# Reading a nanobody's interface with an Imm33 domain protein

The starting design is a 122-residue nanobody, modelled with all three of its binding loops (CDRs) against a bacterial target, the immunity protein Imm33 domain-containing protein.

Target sequence: MNKKEPIEFIEKAGACIVSKNIINETGKLKWILREQSIDAVDNGWRFFSEIDDDDYINNPDNLVVCDFNTVANIEPAILGIYELPIGSDLQLVSENGKIRFVDNLTGKEV

Starting nanobody: EVKLVESGGGLVQPGGSLRLSCAASGFTFEFQAMAWYRQTPGKQRDLVADILADDVTYYGDSVKGRFTISRDNTKNTVYLQMNSLKPEDTAVYYCTALVRRLSSPGLLTKSWGQGTQVTVSS

Residues are numbered sequentially along each chain, not by an antibody scheme. All structures and outcomes here come from a structure prediction model and its rating of the interface, not from measurement.

The nanobody's F31 in CDR1 and A53 in CDR2 form backbone-to-backbone hydrogen bonds with V65, on a strand of the target. CDR2 continues across target C66 and D67 and reaches the loop holding K12 and G14. In CDR3, L108 rests on target I17, while L98 and K110 join framework residue Y37 around target D39.

Each trial makes one mutation in the parent sequence, meaning the best design up to that point, and is compared with it.

## Far along CDR3

### Trial 1

Problem: What does L107V, which shortens a hydrophobic side chain in CDR3, do to the design?

Solution: Predicted affinity is about the same, and the parent sequence stays. Leucine only grazes target E35, and valine does likewise, so little seems to depend on the extra carbon. Elsewhere, the nanobody's R100 gains contact with target I17, without a net benefit.

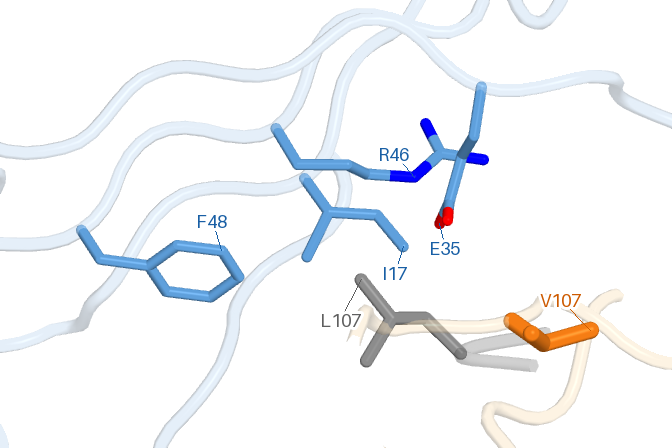
L107V near target I17, E35, R46 and F48, with the old side chain in gray, the new one in orange and target residues in blue. Only one of the repeated predictions is pictured each time, with dashes for its possible hydrogen bonds; the text counts only contacts that most of the models share.

## Around the target's V65 to D67 strand

### Trial 2

Problem: D54N replaces a CDR2 acid with an amide of nearly identical shape. How does it fare?

Solution: Predicted binding is weaker. D54 lies against target C66 and hydrogen bonds to T70 and the backbone of D67, whereas the asparagine variant cannot be placed reliably. A likely reason is that the site favors two charged oxygens that accept hydrogen bonds, and asparagine loses the charge and turns one acceptor into a donor.

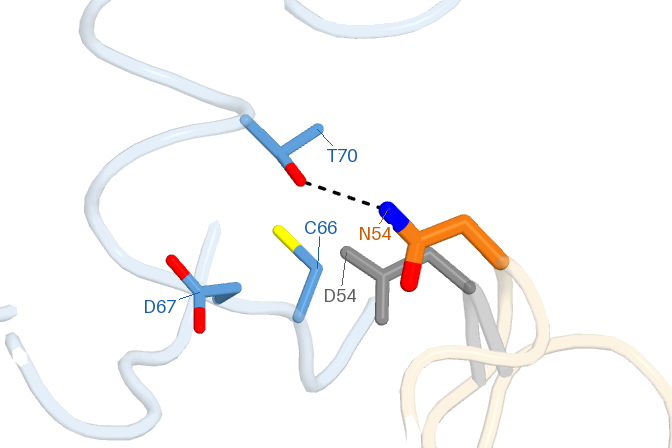
D54N beside target C66, D67 and T70.

### Trial 3

Problem: What happens when Y58R trades an aromatic ring in CDR2 for a positive charge?

Solution: The variant scores below the parent sequence. Tyrosine rests against target K12 and V41 and forms hydrogen bonds with D67 and the backbone of G14. With arginine, the modelled arrangement is uncertain. It could in principle pair with target D67, but it gives up the ring and would bring a like charge toward K12.

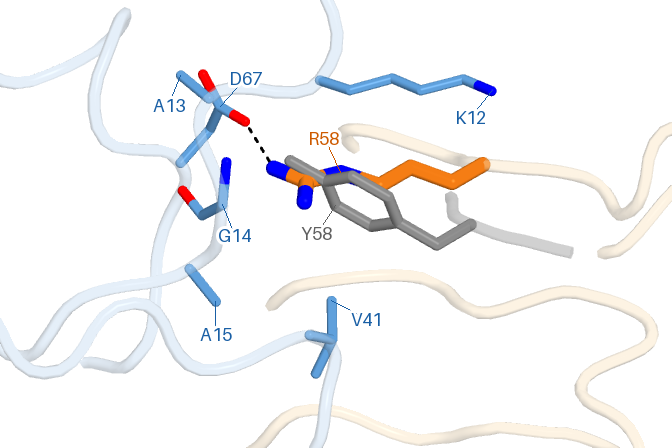
Y58R among target K12, G14, V41 and D67.

### Trial 4

Problem: A33H puts a polar ring in place of a methyl group in CDR1. What is the effect?

Solution: Predicted affinity decreases. Alanine sits directly against target V65, and the model finds no dependable fit for the histidine variant. With the two backbones hydrogen bonded nearby, there is probably too little room for a ring.

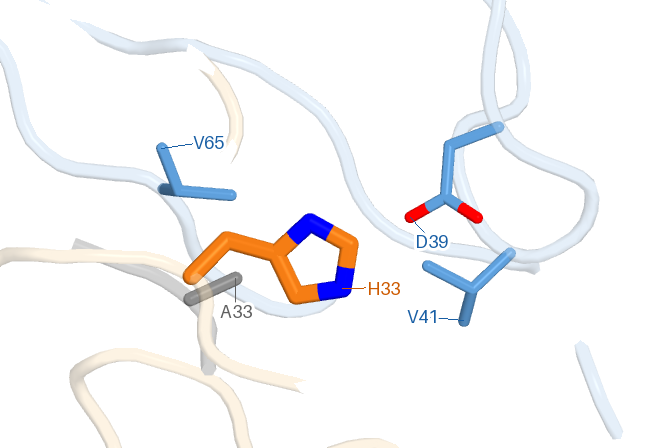
A33H laid onto the earlier design's pose, with target D39, V41 and V65.

### Trial 5

Problem: How does the design respond to L52S, which makes a CDR2 side chain small and polar?

Solution: It scores below the parent sequence. Leucine covers target A15, C66 and D67, spanning two strand segments. The serine variant has no trustworthy structure to inspect, but so short a side chain would presumably leave that patch uncovered.

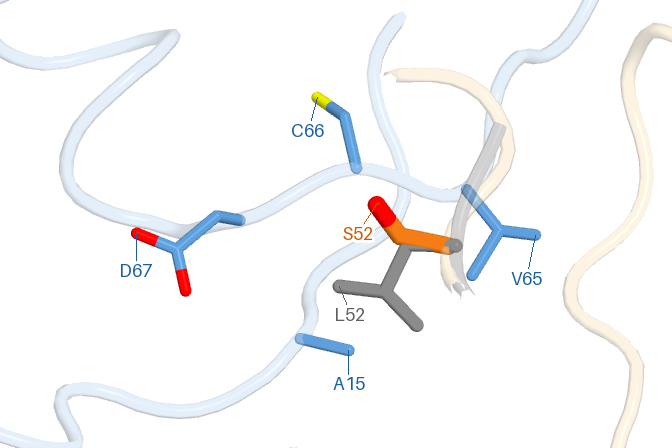
L52S superimposed on the earlier design's pose, near target A15, V65, C66 and D67.

### Trial 6

Problem: T28S removes a methyl group in CDR1. Does that matter?

Solution: Predicted binding is essentially unchanged, so threonine stays. Both residues hydrogen bond to target D61, which suggests that the hydroxyl they share is enough. A new contact between the nanobody's L108 and target I38 brings no clear advantage.

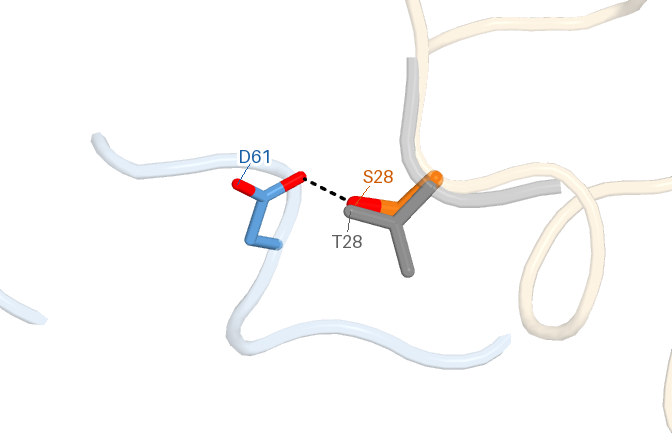
T28S next to target D61.

### Trial 7

Problem: What comes of D50N, which neutralizes an acid at the start of CDR2?

Solution: It scores level with the parent sequence and is not kept. D50 leans on target V41, close to the like charge of target D39. Asparagine keeps the V41 contact and removes that pairing, so any repulsion apparently costs little.

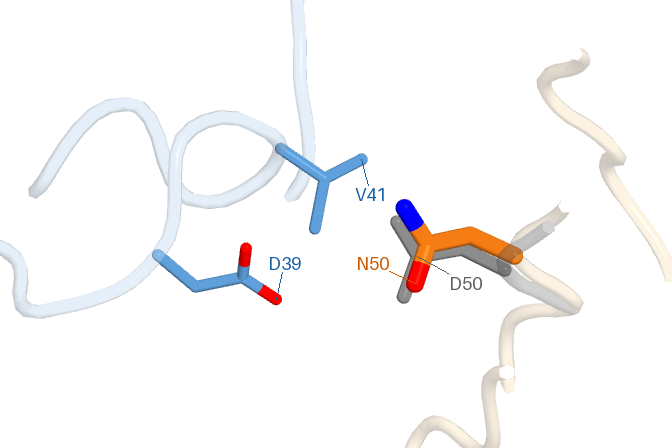
D50N with target D39 and V41.

### Trial 8

Problem: D54K reverses a charge in CDR2. Which way does the prediction move?

Solution: Predicted affinity falls. Aspartate's hydrogen bonds to target T70 and the D67 backbone give way to a complex the model cannot settle on. Lysine is long and its charged tip cannot accept hydrogen bonds, which fits the explanation suggested by D54N.

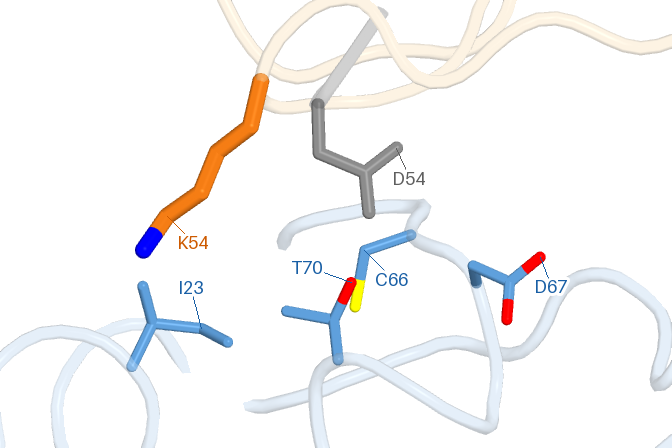
D54K near target I23, C66, D67 and T70.

### Trial 9

Problem: Y58W keeps this CDR2 position aromatic while enlarging the ring system. How does it compare?

Solution: Predicted binding weakens, and the variant's placement is unreliable. Tryptophan lacks tyrosine's hydroxyl, so it may be unable to reproduce the hydrogen bonds to target G14 and D67. Its bulk may also sit poorly against target K12 and V41.

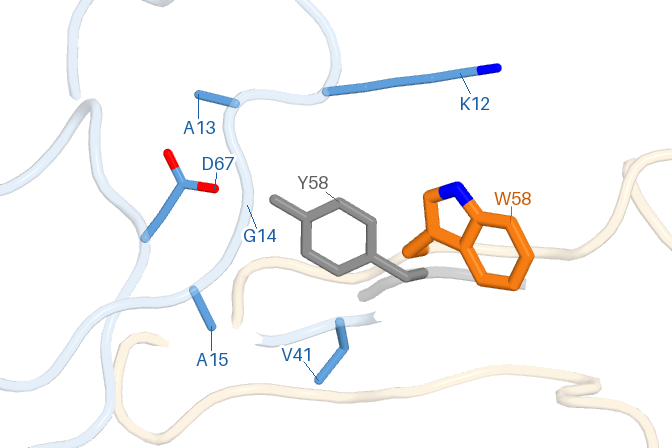
Y58W alongside target K12, G14, V41 and D67.

### Trial 10

Problem: What about Y58S, which offers a hydroxyl on a much smaller side chain?

Solution: Serine scores below the parent sequence, with no well-defined binding arrangement. Its hydroxyl is probably too close to the nanobody's backbone to reach target G14 and D67, and it has no ring to lay against K12 and V41.

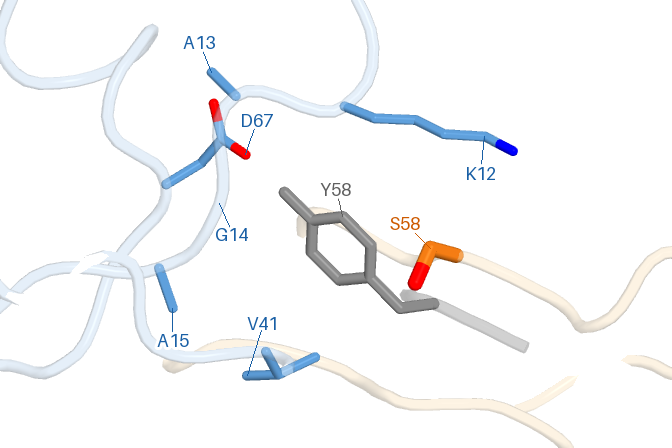
Y58S facing target K12 through A15, V41 and D67.

### Trial 11

Problem: Y58L puts a branched, purely hydrophobic residue at the same position. What follows?

Solution: Predicted affinity decreases, and the model is unsure how the chains meet. Leucine might replace some packing against target V41, but its side chain makes no hydrogen bonds. Together, the substitutions at position 58 suggest that the site favors both a flat ring and a hydroxyl at its tip.

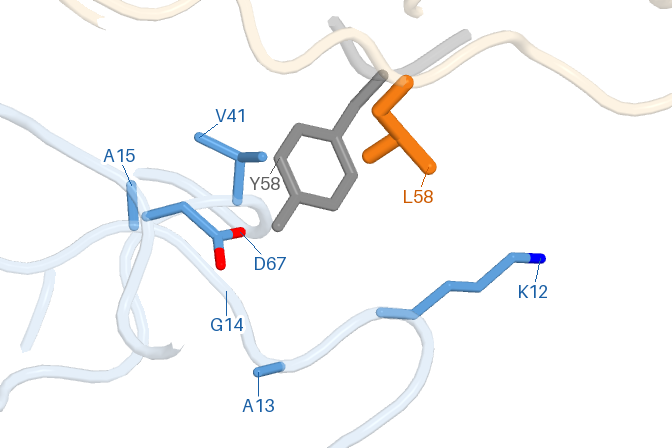
Y58L with target K12, G14, A15, V41 and D67.

### Trial 12

Problem: D54E retains the negative charge and adds one carbon. How does it score?

Solution: It scores below the parent sequence and yields no reliable complex. The extra carbon plausibly carries the acid past the spot where aspartate meets target T70 and the D67 backbone. Taken with asparagine and lysine, this implies that length and charge both count.

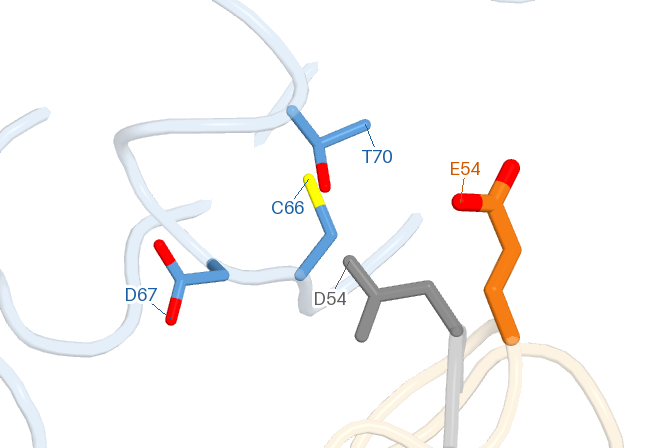
D54E by target C66, D67 and T70.

## The middle of CDR3

### Trial 13

Problem: What does R101N, which swaps a long, charged CDR3 residue for a short, neutral one, do?

Solution: Predicted affinity increases, and this variant becomes the parent sequence. Neither arginine nor asparagine makes a consistent contact with the target, so the contacts do not explain the gain. An effect on the loop's shape is possible, but that is conjecture.

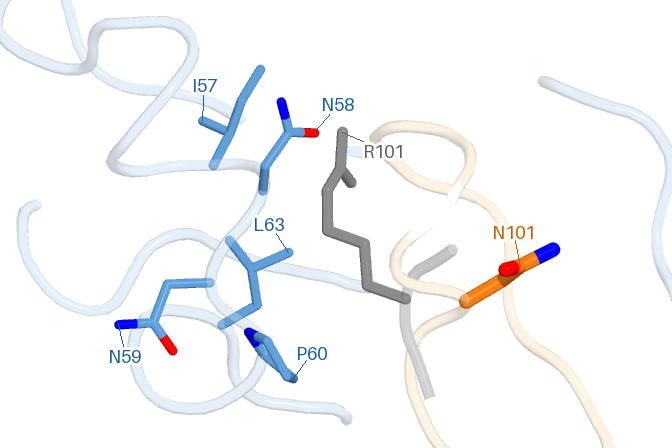
R101N with target I57, N58, N59, P60 and L63.

### Trial 14

Problem: S104T adds a methyl group further along CDR3. Does the prediction shift?

Solution: Predicted binding holds steady, and serine is retained. Neither residue has a lasting contact with the target, so the added methyl probably has nothing to engage.

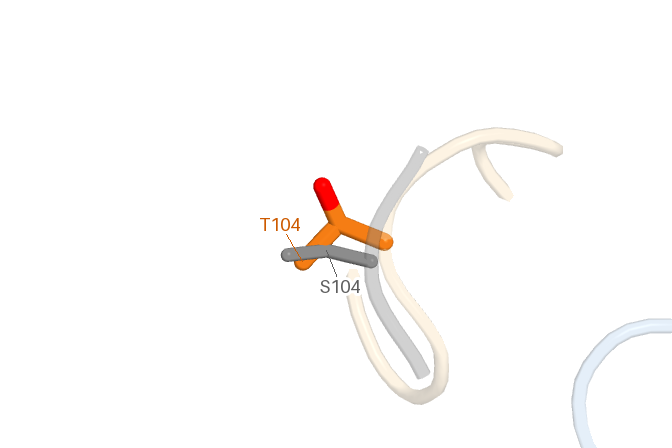
S104T, with no target residue close enough to be drawn.

## The CDR1 and CDR2 face

### Trial 15

Problem: L52Q introduces a polar side chain of roughly leucine's size into CDR2. What is the result?

Solution: Predicted affinity drops sharply. Leucine nestles against target A15, C66 and D67, while the glutamine variant cannot be positioned with confidence. Since a small polar residue and a larger one both lose ground, hydrophobic character is the likely requirement. Burying an amide without hydrogen bond partners is generally costly.

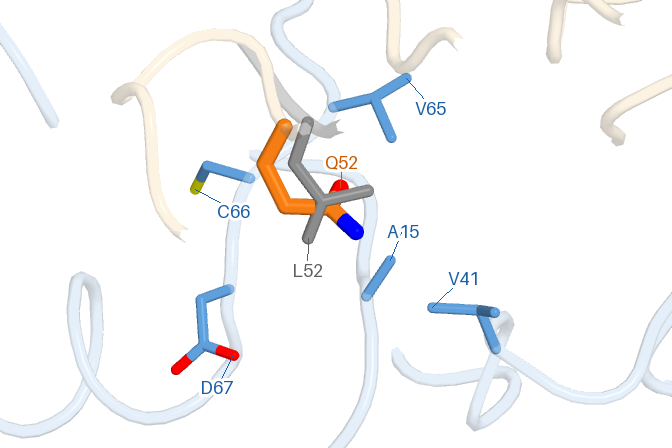
L52Q amid target A15, V41, V65, C66 and D67.

### Trial 16

Problem: How does Q32N, which shortens a CDR1 amide by one carbon, perform?

Solution: Predicted binding is stronger, and Q32N joins R101N in the parent sequence. Glutamine brushes target P60, L63 and V65, whereas asparagine only skims V65. The nanobody's L108 also picks up target D42. The shorter side chain may let the loops settle more comfortably, though such light contacts give no firm explanation.

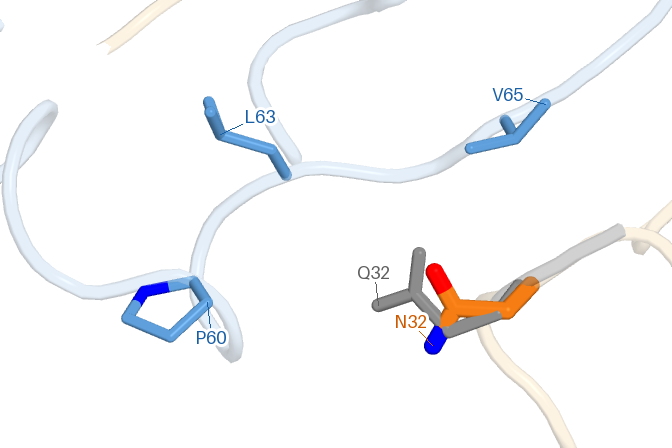
Q32N beside target P60, L63 and V65.

### Trial 17

Problem: D50G removes a CDR2 side chain altogether. What changes?

Solution: Predicted affinity stays about where it was, so the mutation is not carried forward. Glycine loses the contact with target V41 along with the like charge near D39. Meanwhile, the nanobody's L107 gains a backbone hydrogen bond to target E35 and contact with R46. These changes may offset one another, or, as D50N also suggests, position 50 may contribute little.

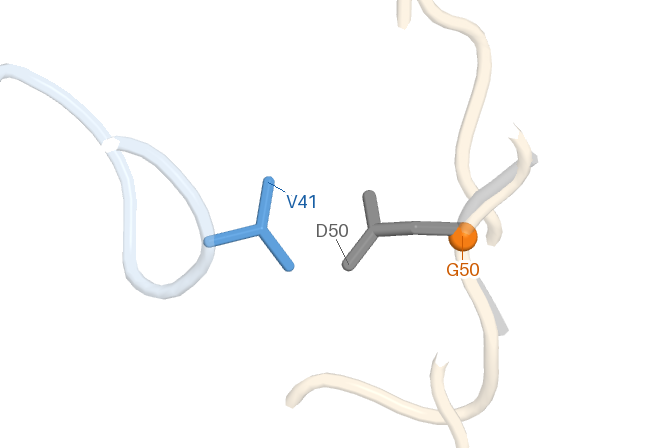
D50G near target V41.

## CDR3 and the target's I57 to L63 stretch

### Trial 18

Problem: R100V exchanges a flexible, charged CDR3 residue for a compact, hydrophobic one. How does it rank?

Solution: It scores far above the parent sequence and replaces it. Arginine hydrogen bonds to the backbone of target I57 and lies across P60 and L63. Valine gives up the hydrogen bond but keeps both nonpolar contacts. In addition, the nanobody's L98 now meets target I38, and its L102 meets target N58 and N59. Valine probably covers the proline and leucine patch without burying a charge, letting the surrounding loop draw closer.

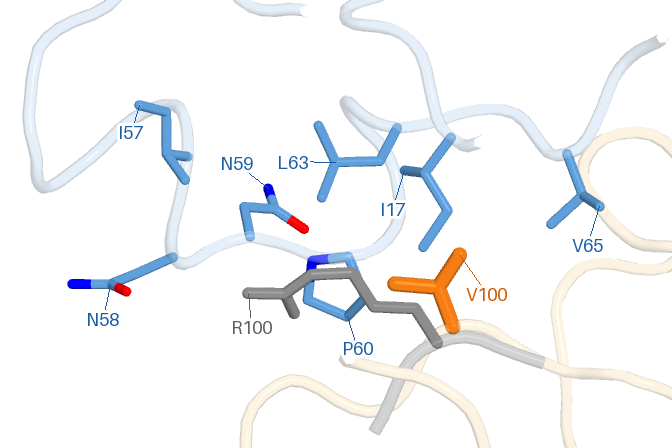
R100V with target I17, I57, N58, N59, P60, L63 and V65.

## The whole interface

The best design overall carries Q32N, R100V and R101N, and its predicted binding is far stronger than that of the starting design.

Final nanobody: EVKLVESGGGLVQPGGSLRLSCAASGFTFEFNAMAWYRQTPGKQRDLVADILADDVTYYGDSVKGRFTISRDNTKNTVYLQMNSLKPEDTAVYYCTALVVNLSSPGLLTKSWGQGTQVTVSS

The model is confident in this interface. CDR1 and CDR2 keep their hold on the target strand, while CDR3 stretches from target N58, N59 and P60, contacted by L102, to target I17, I38 and D42, contacted by L108. The backbone of the nanobody's G106 also hydrogen bonds to target R46.

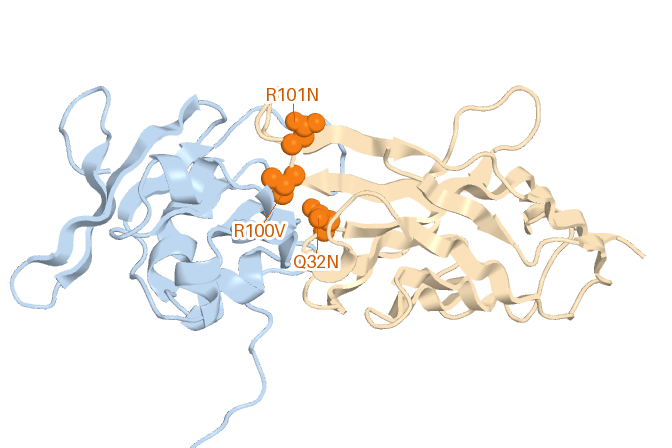
The final complex, with the target in pale blue, the nanobody in pale orange and the side chains changed by Q32N, R100V and R101N as orange spheres.

## What this target wants from a binder

The predictions favor a binder that pairs its backbone with target V65 and surrounds that strand with closely fitted side chains. In this nanobody, that means a small residue at 33, a hydrophobic leucine at 52, a short acid at 54 and tyrosine's ring and hydroxyl at 58. They disfavor bulk at 33, polar residues at 52 and even conservative replacements for D54 or Y58.

Near target P60 and L63, the predictions favor compact side chains: valine over arginine at binder position 100, and asparagine over glutamine at 32. Asparagine is also preferred to arginine at 101, although no direct contact accounts for it.

Binder positions 28, 50, 104 and 107 tolerate the substitutions tried, with a hydroxyl present in both versions of 28. The nanobody's Y37, L98 and K110 surround target D39 in both the starting and final models, supplying a hydrogen bond, packing and a salt bridge. They look worth preserving, as do F31 and L108, though no trial tests them.